A helical surface that sets an acidic side chain among methionine, valine and alanine poses a mixed chemical problem: a binder has to cover the nonpolar groups without leaving the carboxylate short of hydrogen bonds. Here that surface belonged to a Sel1 repeat protein from Aurantimonadaceae, possibly one domain of it, and the binder was a nanobody. All structures and binding outcomes were computed, not measured.

Target sequence: MARFELLDGDFGTALGLAAPIGETLFAMGLRYASGRDGETDLVSAHMYFNLADQMGAEEASVHRQDVAAMMTKTEIGRALRLAREWLARN

Starting nanobody, numbered sequentially along the chain: QVQLVESGGGLVQTGDSLRLSCAASGRTLSEYFMGWFRQAPGKERELVAAITRVLSLTYYADFAKGRFTISRDNAKNMLYLRMSSLKPEDTAVYYCAATGRDPAYPGVEDLDYWGQGTQVTVSS

Folding the sequences together gives this model.
């Protein structure tokens, strides 16, 4: 199977990116944590940092911890479910 | 391992602004979750504002929202609290604090390193 890399958003589509998947997921986490579209989405940021950490991105764990510090327990639970769902599709 | 020293407190009048500074030494501030706390006489210490390690996400207590701003300058190894529209109720000793552990949110109460505090007194 070719290595996938989501180019934009949270797609599960197959891609032929050369970049390691962990770096791509980390970049997605940064986008959601920064609020580049006018809205910060910490649940998505947590999900992407979690996945990036599992895929070996070195700084992902500390970034996940940063966003988690600003989240409720319910939001963290939702982010963990989304990460599991992402892994099941990809 | 980090040492924290607050400064910038003093006597001011209602409506004034004041900027507190926290100088860190021994370690860089980017390694720590940090916050400002305050304690008025006869009251429990309470969180005022906090800032995360790498993303610099911020939290403010309800009484601080819109009036206080936490910020950090990693190049100078300094943490700041800018306070505006001060009220007599803001009279307290203000503390800078830090932890390298993952803090519980909200209400970060068990930080590992504390400064000596700086007195802020707001007169009517």
């Amino acid at each position: 199977m070719a290595r996938f890399e989501l180019l934009d958003g949270d797609f599960g589509t197959a891609l032929g990116l050369a970049a390691p998947i962990g770096e791509t997921l980390f970049a997605m986490g940064l986008r959601y944590a920064s609020g580049r579209d006018g809205e910060t989405d910490l649940v998505s940021a947590h999900m992407y940092f979690n996945l990036a950490d599992q895929m070996g991105a070195e700084e992902a764990s500390v970034h996940r911890q940063d966003v988690a510090a600003m989240m409720t327990k319910t939001e963290i639970g939702r982010a963990l479910r989304l990460a599991r769902e992402w892994l099941a599709r990809n | 391992q980090v040492q924290l020293v607050e400064s910038g407190g003093g006597l001011v009048q209602t409506g004034d602004s004041l900027r507190l500074s926290c100088a860190a030494s021994g370690r860089t501030l980017s390694e720590y979750f940090m916050g400002w706390f305050r304690q008025a006489p006869g009251k429990e210490r309470e969180l005022v504002a906090a800032i995360t390690r790498v993303l610099s996400l911020t939290y403010y207590a309800d009484f601080a929202k819109g009036r206080f701003t936490i910020s950090r300058d990693n190049a100078k190894n300094m943490l700041y609290l800018r306070m505006s529209s001060l009220k007599p109720e803001d009279t307290a000793v203000y503390y800078c604090a830090a932890t390298g552990r993952d803090p519980a949110y909200p209400g970060v109460e068990d930080l590992d390193y504390w400064g000596q505090g700086t007195q802020v007194t707001v007169s009517s």

Initially, CDR2 surrounded the target's D66 and reached from V62 to M70, while CDR1 and CDR3 met target A69. Each variant was made from the best design so far, called the parent. Changed residues always belong to the binder, and their contact partners to the target.

F33H+P106R replaced a CDR1 phenylalanine resting on target A69 and a CDR3 proline with no steady contact. The variant was predicted to bind less tightly than the parent. H33 lay against D66 instead, and R106 made a backbone-to-backbone hydrogen bond with M71. Binder Y105 lost its contact with target M70, which may have outweighed the new bond.

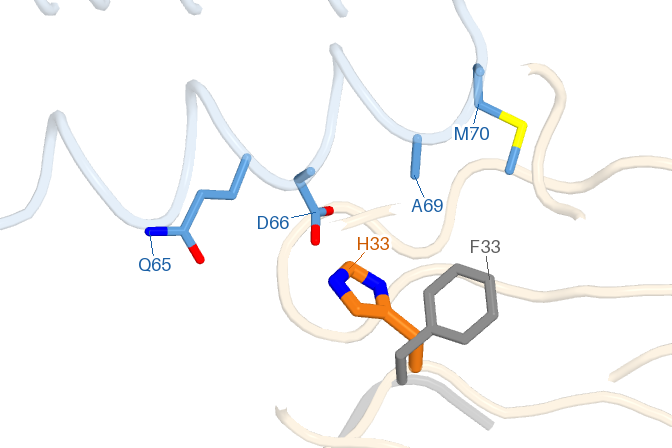
F33H near target D66 and A69, with the old side chain in gray, the new one in orange and target residues in blue. Each close-up shows one of several predicted models, with close polar atoms joined by dashes; a bond that most other predictions lack is treated as absent in the text.

L55N+Y105W altered a CDR2 leucine that touched H63 and D66, bonding to the latter through its backbone, and a CDR3 tyrosine spanning A69, M70 and M71. Predicted affinity was far lower. The complex could not be modelled reliably, so lost nonpolar surface at 55 and excess bulk at 105 remained only possible explanations.

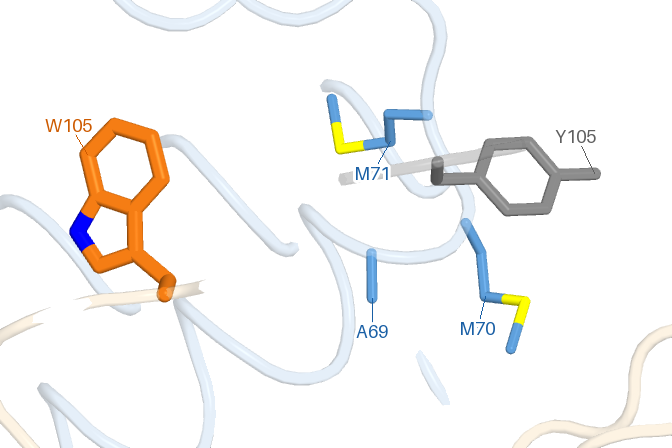
Y105W overlaid on the parent's pose, beside target A69, M70 and M71.

T52D+Y105L changed the same tyrosine and a CDR2 threonine that hydrogen-bonded to D66 and touched M70. Computed affinity fell sharply, and no dependable binding mode emerged. Aspartate would exchange a hydroxyl donor for a negative charge beside the target's carboxylate, a plausible source of repulsion, though the leucine may also have contributed.

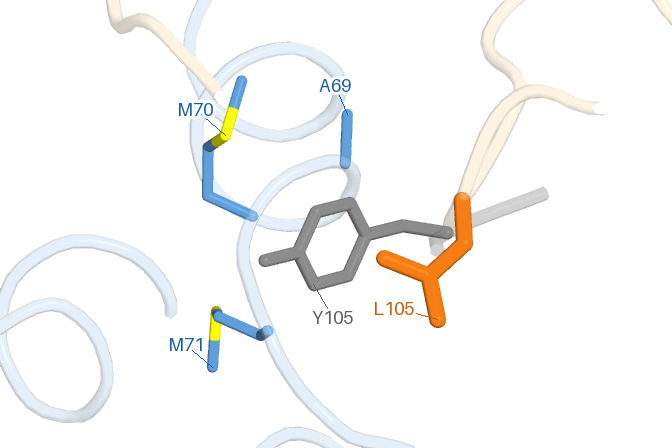
Y105L overlaid on the parent's pose, beside target A69, M70 and M71.

R101G+P106R changed two CDR3 residues, neither in steady contact with the target. The predicted outcome was an improvement, and this variant became the parent. G101 stayed off the target, while R106 touched T72 and formed a backbone-to-backbone hydrogen bond with A69. Unlike proline, arginine has a backbone NH to donate, and glycine may have let the loop settle differently. Since P106R had also appeared in a losing variant, its value seemed to depend on context.

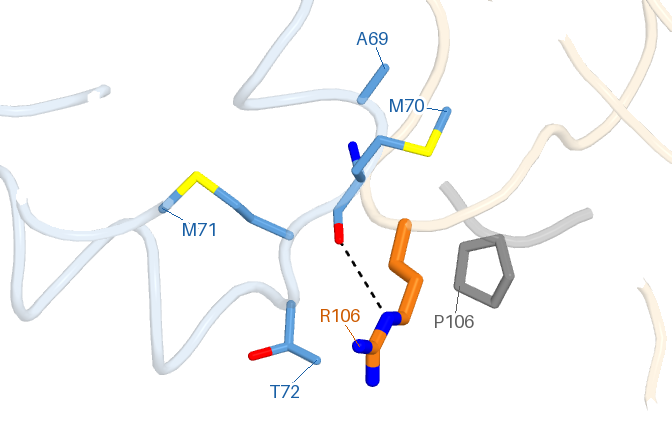
P106R beside target A69, M70, M71 and T72.

Y59V+G107A shortened a tyrosine lying against M70 and added a methyl group to a CDR3 glycine that grazed A69. Introducing the pair gave looser predicted binding. V59 still reached M70, but A107 had no steady contact. Valine probably covered the methionine less fully than the ring had, and alanine may have restricted the loop.

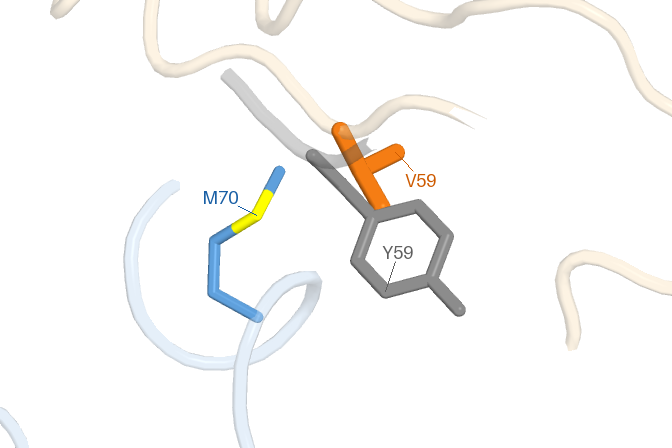
Y59V beside target M70.

R53K+L57Y changed a CDR2 arginine that touched V62 and bonded to D66 through its backbone, along with a leucine against V67 and M70. The variant was expected to bind far less avidly than the parent, and its placement was uncertain. Lysine kept the charge, so crowding of a nonpolar patch by the larger tyrosine was a reasonable, unproven suspect.

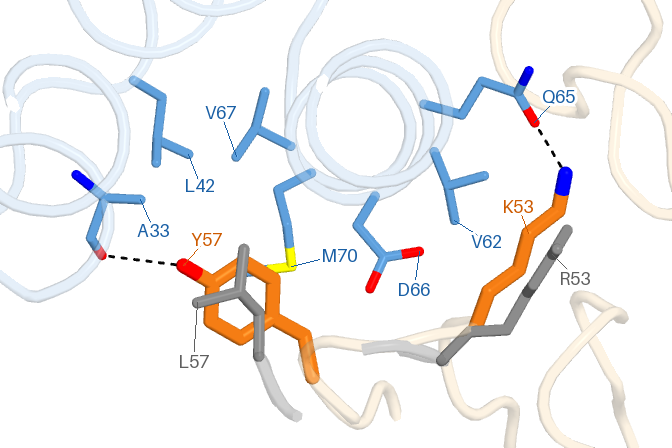
L57Y and R53K near target V62, D66, V67 and M70.

R53G+Y105H removed that arginine's side chain and replaced the tyrosine, which in this parent lay against K73 and I76. The variant was predicted to bind much less tightly, with no trustworthy structure for the complex. Glycine may have loosened the CDR2 backbone that held D66, but the histidine's share could not be separated.

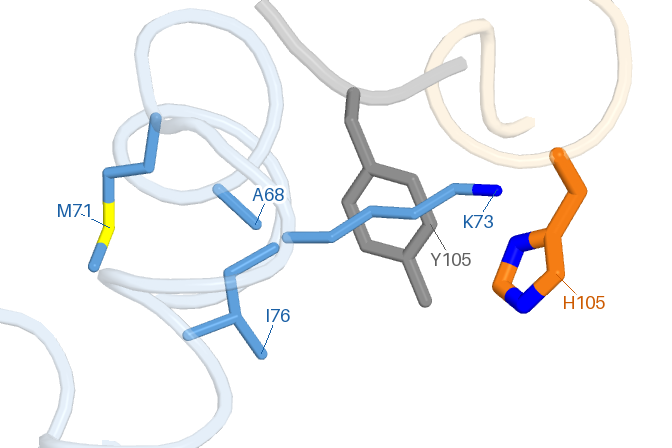
Y105H overlaid on the parent's pose, near target K73 and I76.

T58N+R106F changed a threonine that only brushed M70 and the arginine that contacted A69 and T72. Predicted affinity was far lower, and the binder could not be placed with confidence. Phenylalanine could in principle make the same backbone bond, so its rigid ring may have fitted poorly, or asparagine may have disturbed CDR2.

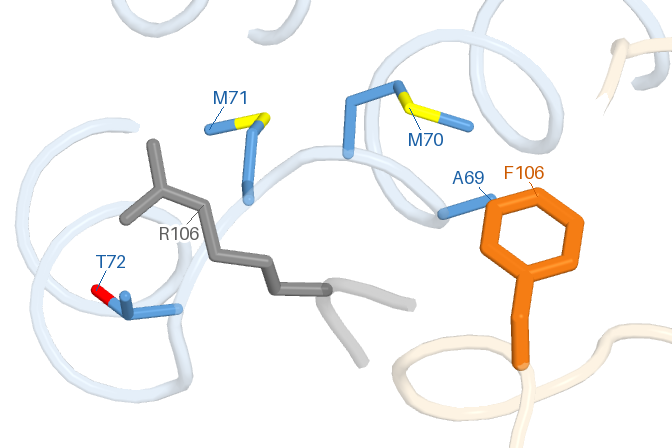
R106F overlaid on the parent's pose, near target A69, M70, M71 and T72.

V54T+D102S+A104S put hydroxyl groups in place of three side chains. The CDR2 valine had touched V62, H63 and D66, the aspartate had rested on Q65, and the alanine had skimmed A69. Computed affinity went down steeply. T54 and S102 both gained hydrogen bonds to target D66, binder R53 formed a salt bridge with it, and S104 grazed A68 and I76. However, binder T52 and L55 lost their bonds to D66, and position 54 left V62. The new polar contacts apparently displaced a better arrangement.

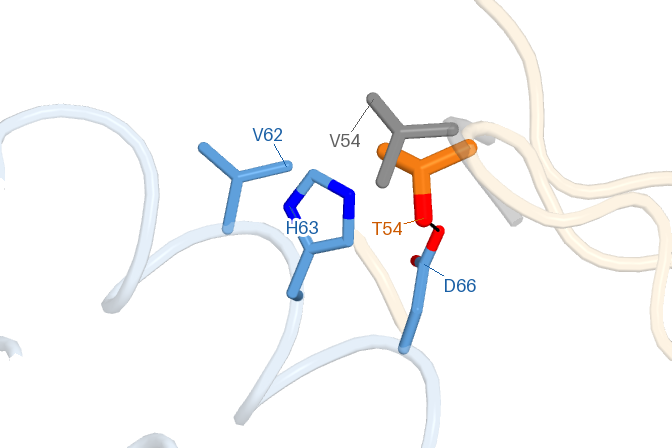
V54T beside target V62, H63 and D66.

F33M+T52I+S56I replaced the ring against A69 and M70, the threonine bonded to D66, and a serine at the edge of D66. The predicted outcome was a large decline, without a reliable model of the complex. Isoleucine at 52 could not donate the hydroxyl's hydrogen bond, a loss shared with T52D and a likely contributor in both variants.

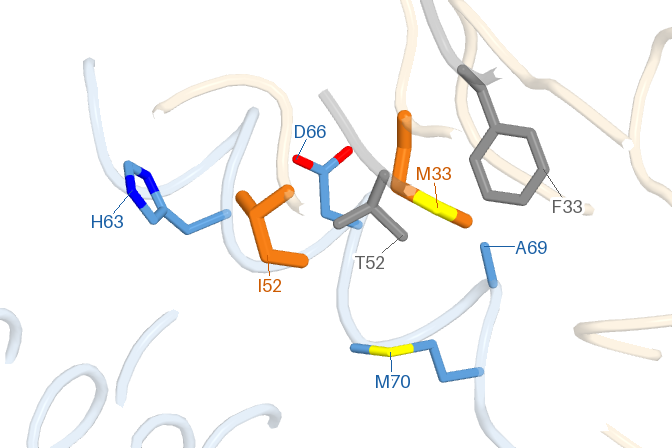
T52I and F33M near target H63, D66, A69 and M70.

V54K+R106P put a charged side chain where valine had met V62, H63 and D66, and restored proline in place of the arginine bonded to A69. Together they gave much looser predicted binding and no well-defined orientation. Proline removed a backbone donor, and lysine probably suited the partly nonpolar site poorly despite the nearby acid.

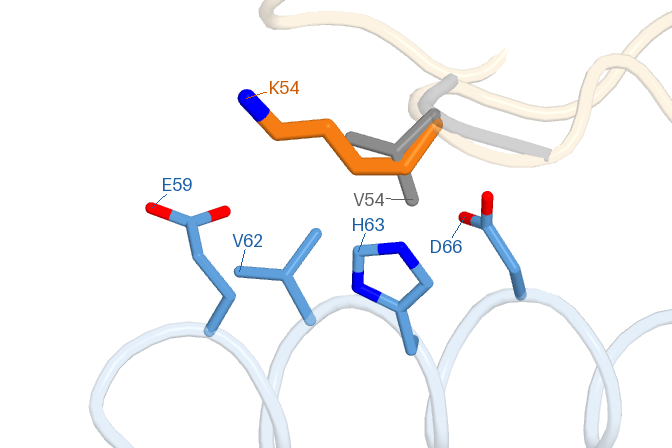
V54K near target E59, V62, H63 and D66.

S56L+Y105V changed the serine that grazed D66 and the tyrosine against K73 and I76. The variant was expected to bind more avidly and became the parent. L56 remained peripheral, and V105 had no steady contact. Elsewhere, binder L55 gained target F49 and binder A104 gained A68, while T52 lost contact with M70 and V54 no longer rested against D66, though its backbone bond persisted. The benefit seemed indirect, perhaps a small reseating of the loops.

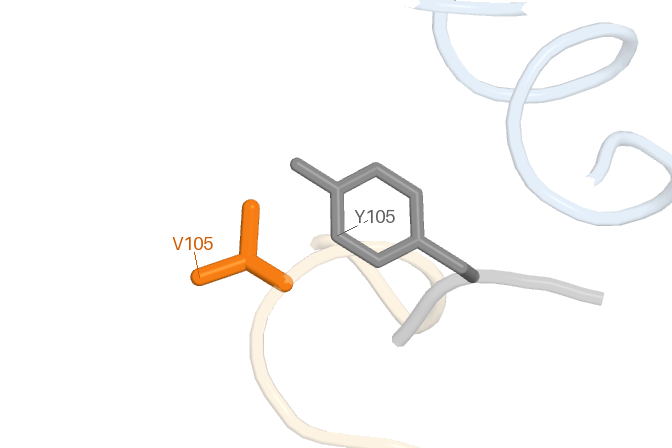
Y105V, with the old binder overlaid on the new pose and no target residue close enough to draw.

F33H+V54I+P103G changed the phenylalanine and a CDR3 proline, both against A69, and the valine touching V62 and H63. The variant was predicted to bind more tightly, and all three changes were carried forward. H33 met both D66 and A69, I54 lay against H63 and D66 with the backbone bond intact, and G103 just grazed A69. Binder A50 and T52 picked up target M70, and V105 made a backbone-to-backbone bond with A69, although binder R53, L57 and D102 lost contacts with V62, M70 and Q65, respectively. Glycine may have freed CDR3 to approach the helix. F33H had earlier been part of a losing variant, so the credit belonged to the combination.

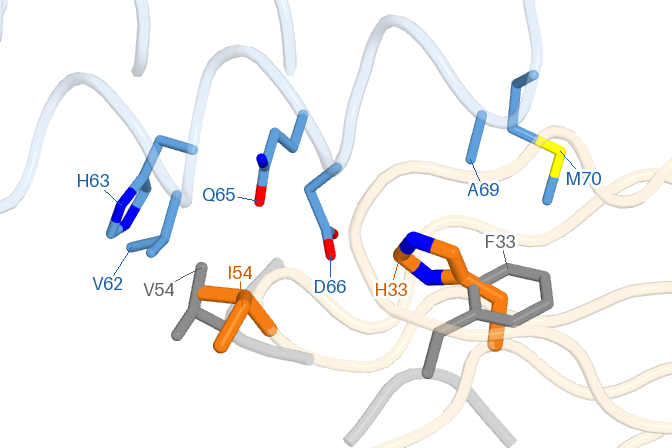
V54I and F33H near target H63, D66, A69 and M70.

I51E+I54E made acids of two CDR2 isoleucines, the first barely reaching M70 and the second against H63 and D66. Predicted affinity was lower. E51 remained marginal, while E54 touched V62 and H63 and kept only its backbone bond to D66. Binder R53 gained a hydrogen bond to Q65. Repulsion from D66 may have been responsible, as may a charge at 51, which normally faces a nanobody's core.

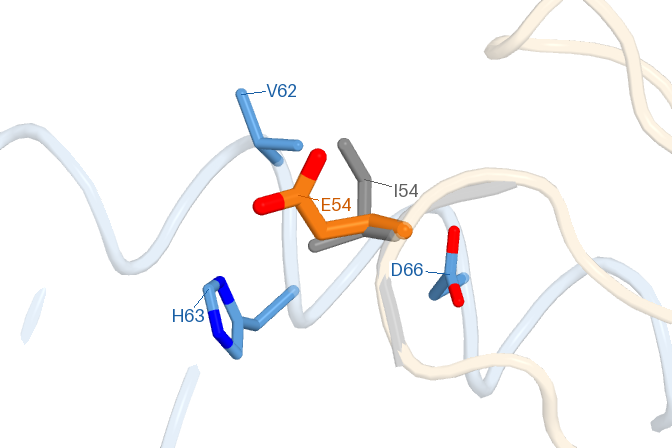
I54E beside target V62, H63 and D66.

L55N+G103P+V105G changed the leucine now against F49, H63 and D66, the glycine near A69, and the valine that bonded to A69 and touched M70. Computed affinity dropped sharply, leaving the binding mode unresolved. L55N had now appeared in two large losses, consistent with a need for nonpolar surface there, though the CDR3 changes could also have reshaped that loop.

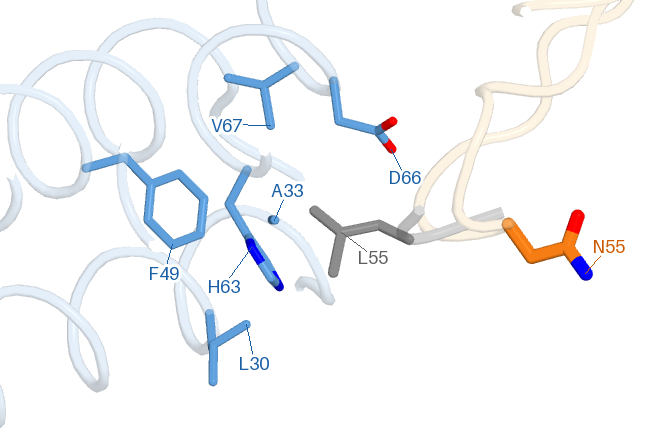
L55N overlaid on the parent's pose, near target F49, H63, D66 and V67.

H33Y+L56S+R106Y replaced the histidine against D66 and A69, the leucine bordering D66, and the arginine that now touched M70 and bonded to its backbone. The predicted outcome was a steep decline. Y106 bonded to the backbones of M70 and M71, and S56 stayed peripheral, but Y33 touched only A69. Binder A50, L55 and V105 lost close contact with target M70, D66 and A69, respectively. The larger rings may have propped the interface open.

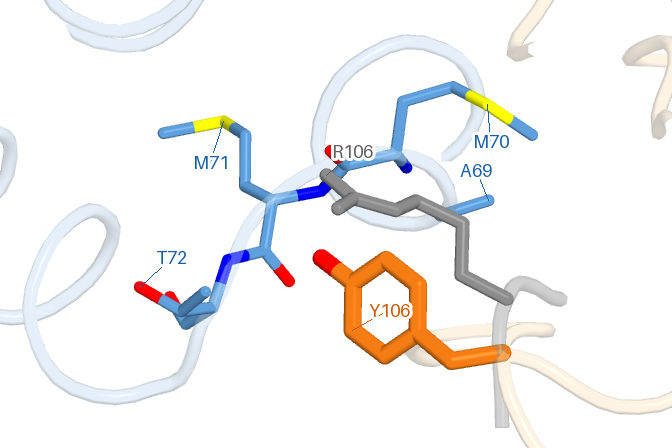
R106Y beside target A69, M70, M71 and T72.

I54N+G103M changed the isoleucine against H63 and D66 and the glycine skimming A69. Introducing both gave far looser predicted binding, with no credible placement on the target. Asparagine continued the pattern of polar residues at 54 appearing in losing variants, while methionine may have crowded CDR3.

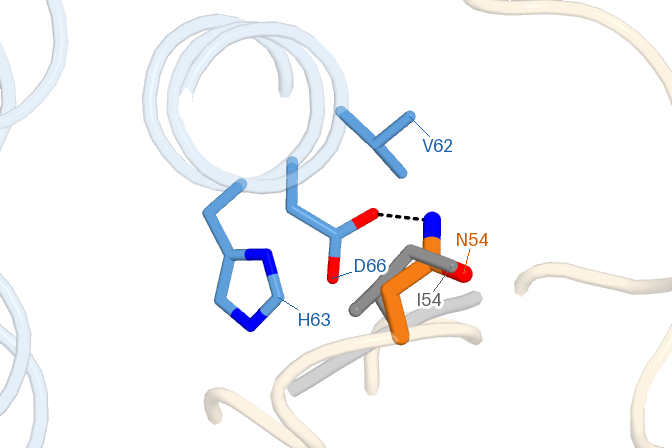
I54N near target V62, H63 and D66.

The best design overall carried F33H+V54I+S56L+R101G+P103G+Y105V+P106R. It had a confidently modelled interface and was predicted to bind far better than the starting nanobody.

Final sequence: QVQLVESGGGLVQTGDSLRLSCAASGRTLSEYHMGWFRQAPGKERELVAAITRILLLTYYADFAKGRFTISRDNAKNMLYLRMSSLKPEDTAVYYCAATGGDGAVRGVEDLDYWGQGTQVTVSS

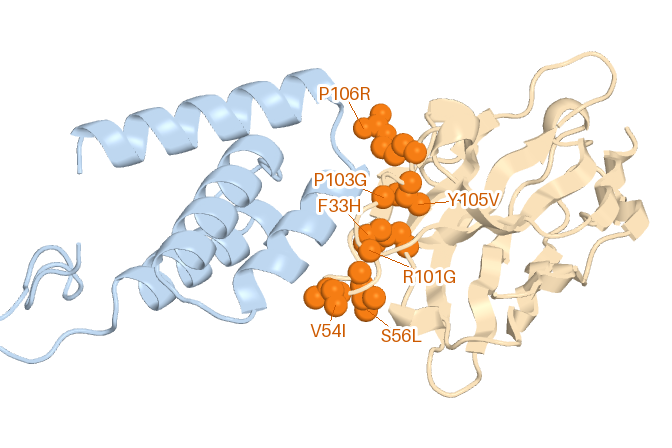
The final complex, with the target in pale blue, the binder in pale orange and side chains that differ from the start as orange spheres.

The predictions favored a binder built around target D66, A69 and M70, although no change was tested alone. D66 was held by the hydroxyl of binder T52 and the backbone of residues 53 to 55, with H33 alongside. Around it, the preferred side chains were nonpolar: isoleucine or valine at 54 against target H63, leucine at 55 against F49, and leucine at 57 against V67. Target M70 was covered by binder A50, T52, Y59, V105 and R106. In CDR3, glycines at 101 and 103 accompanied hydrogen bonds from V105 and R106 to the target backbone at A69 and M70.

The predictions argued against losing the hydroxyl at 52 or the arginine at 53, putting polar or charged side chains at 54 or 55, shrinking Y59, and placing a ring at 57 or 106. Extra hydrogen bonds did not rescue variants that gave up the existing CDR2 hold on D66 or the close fit around A69 and M70.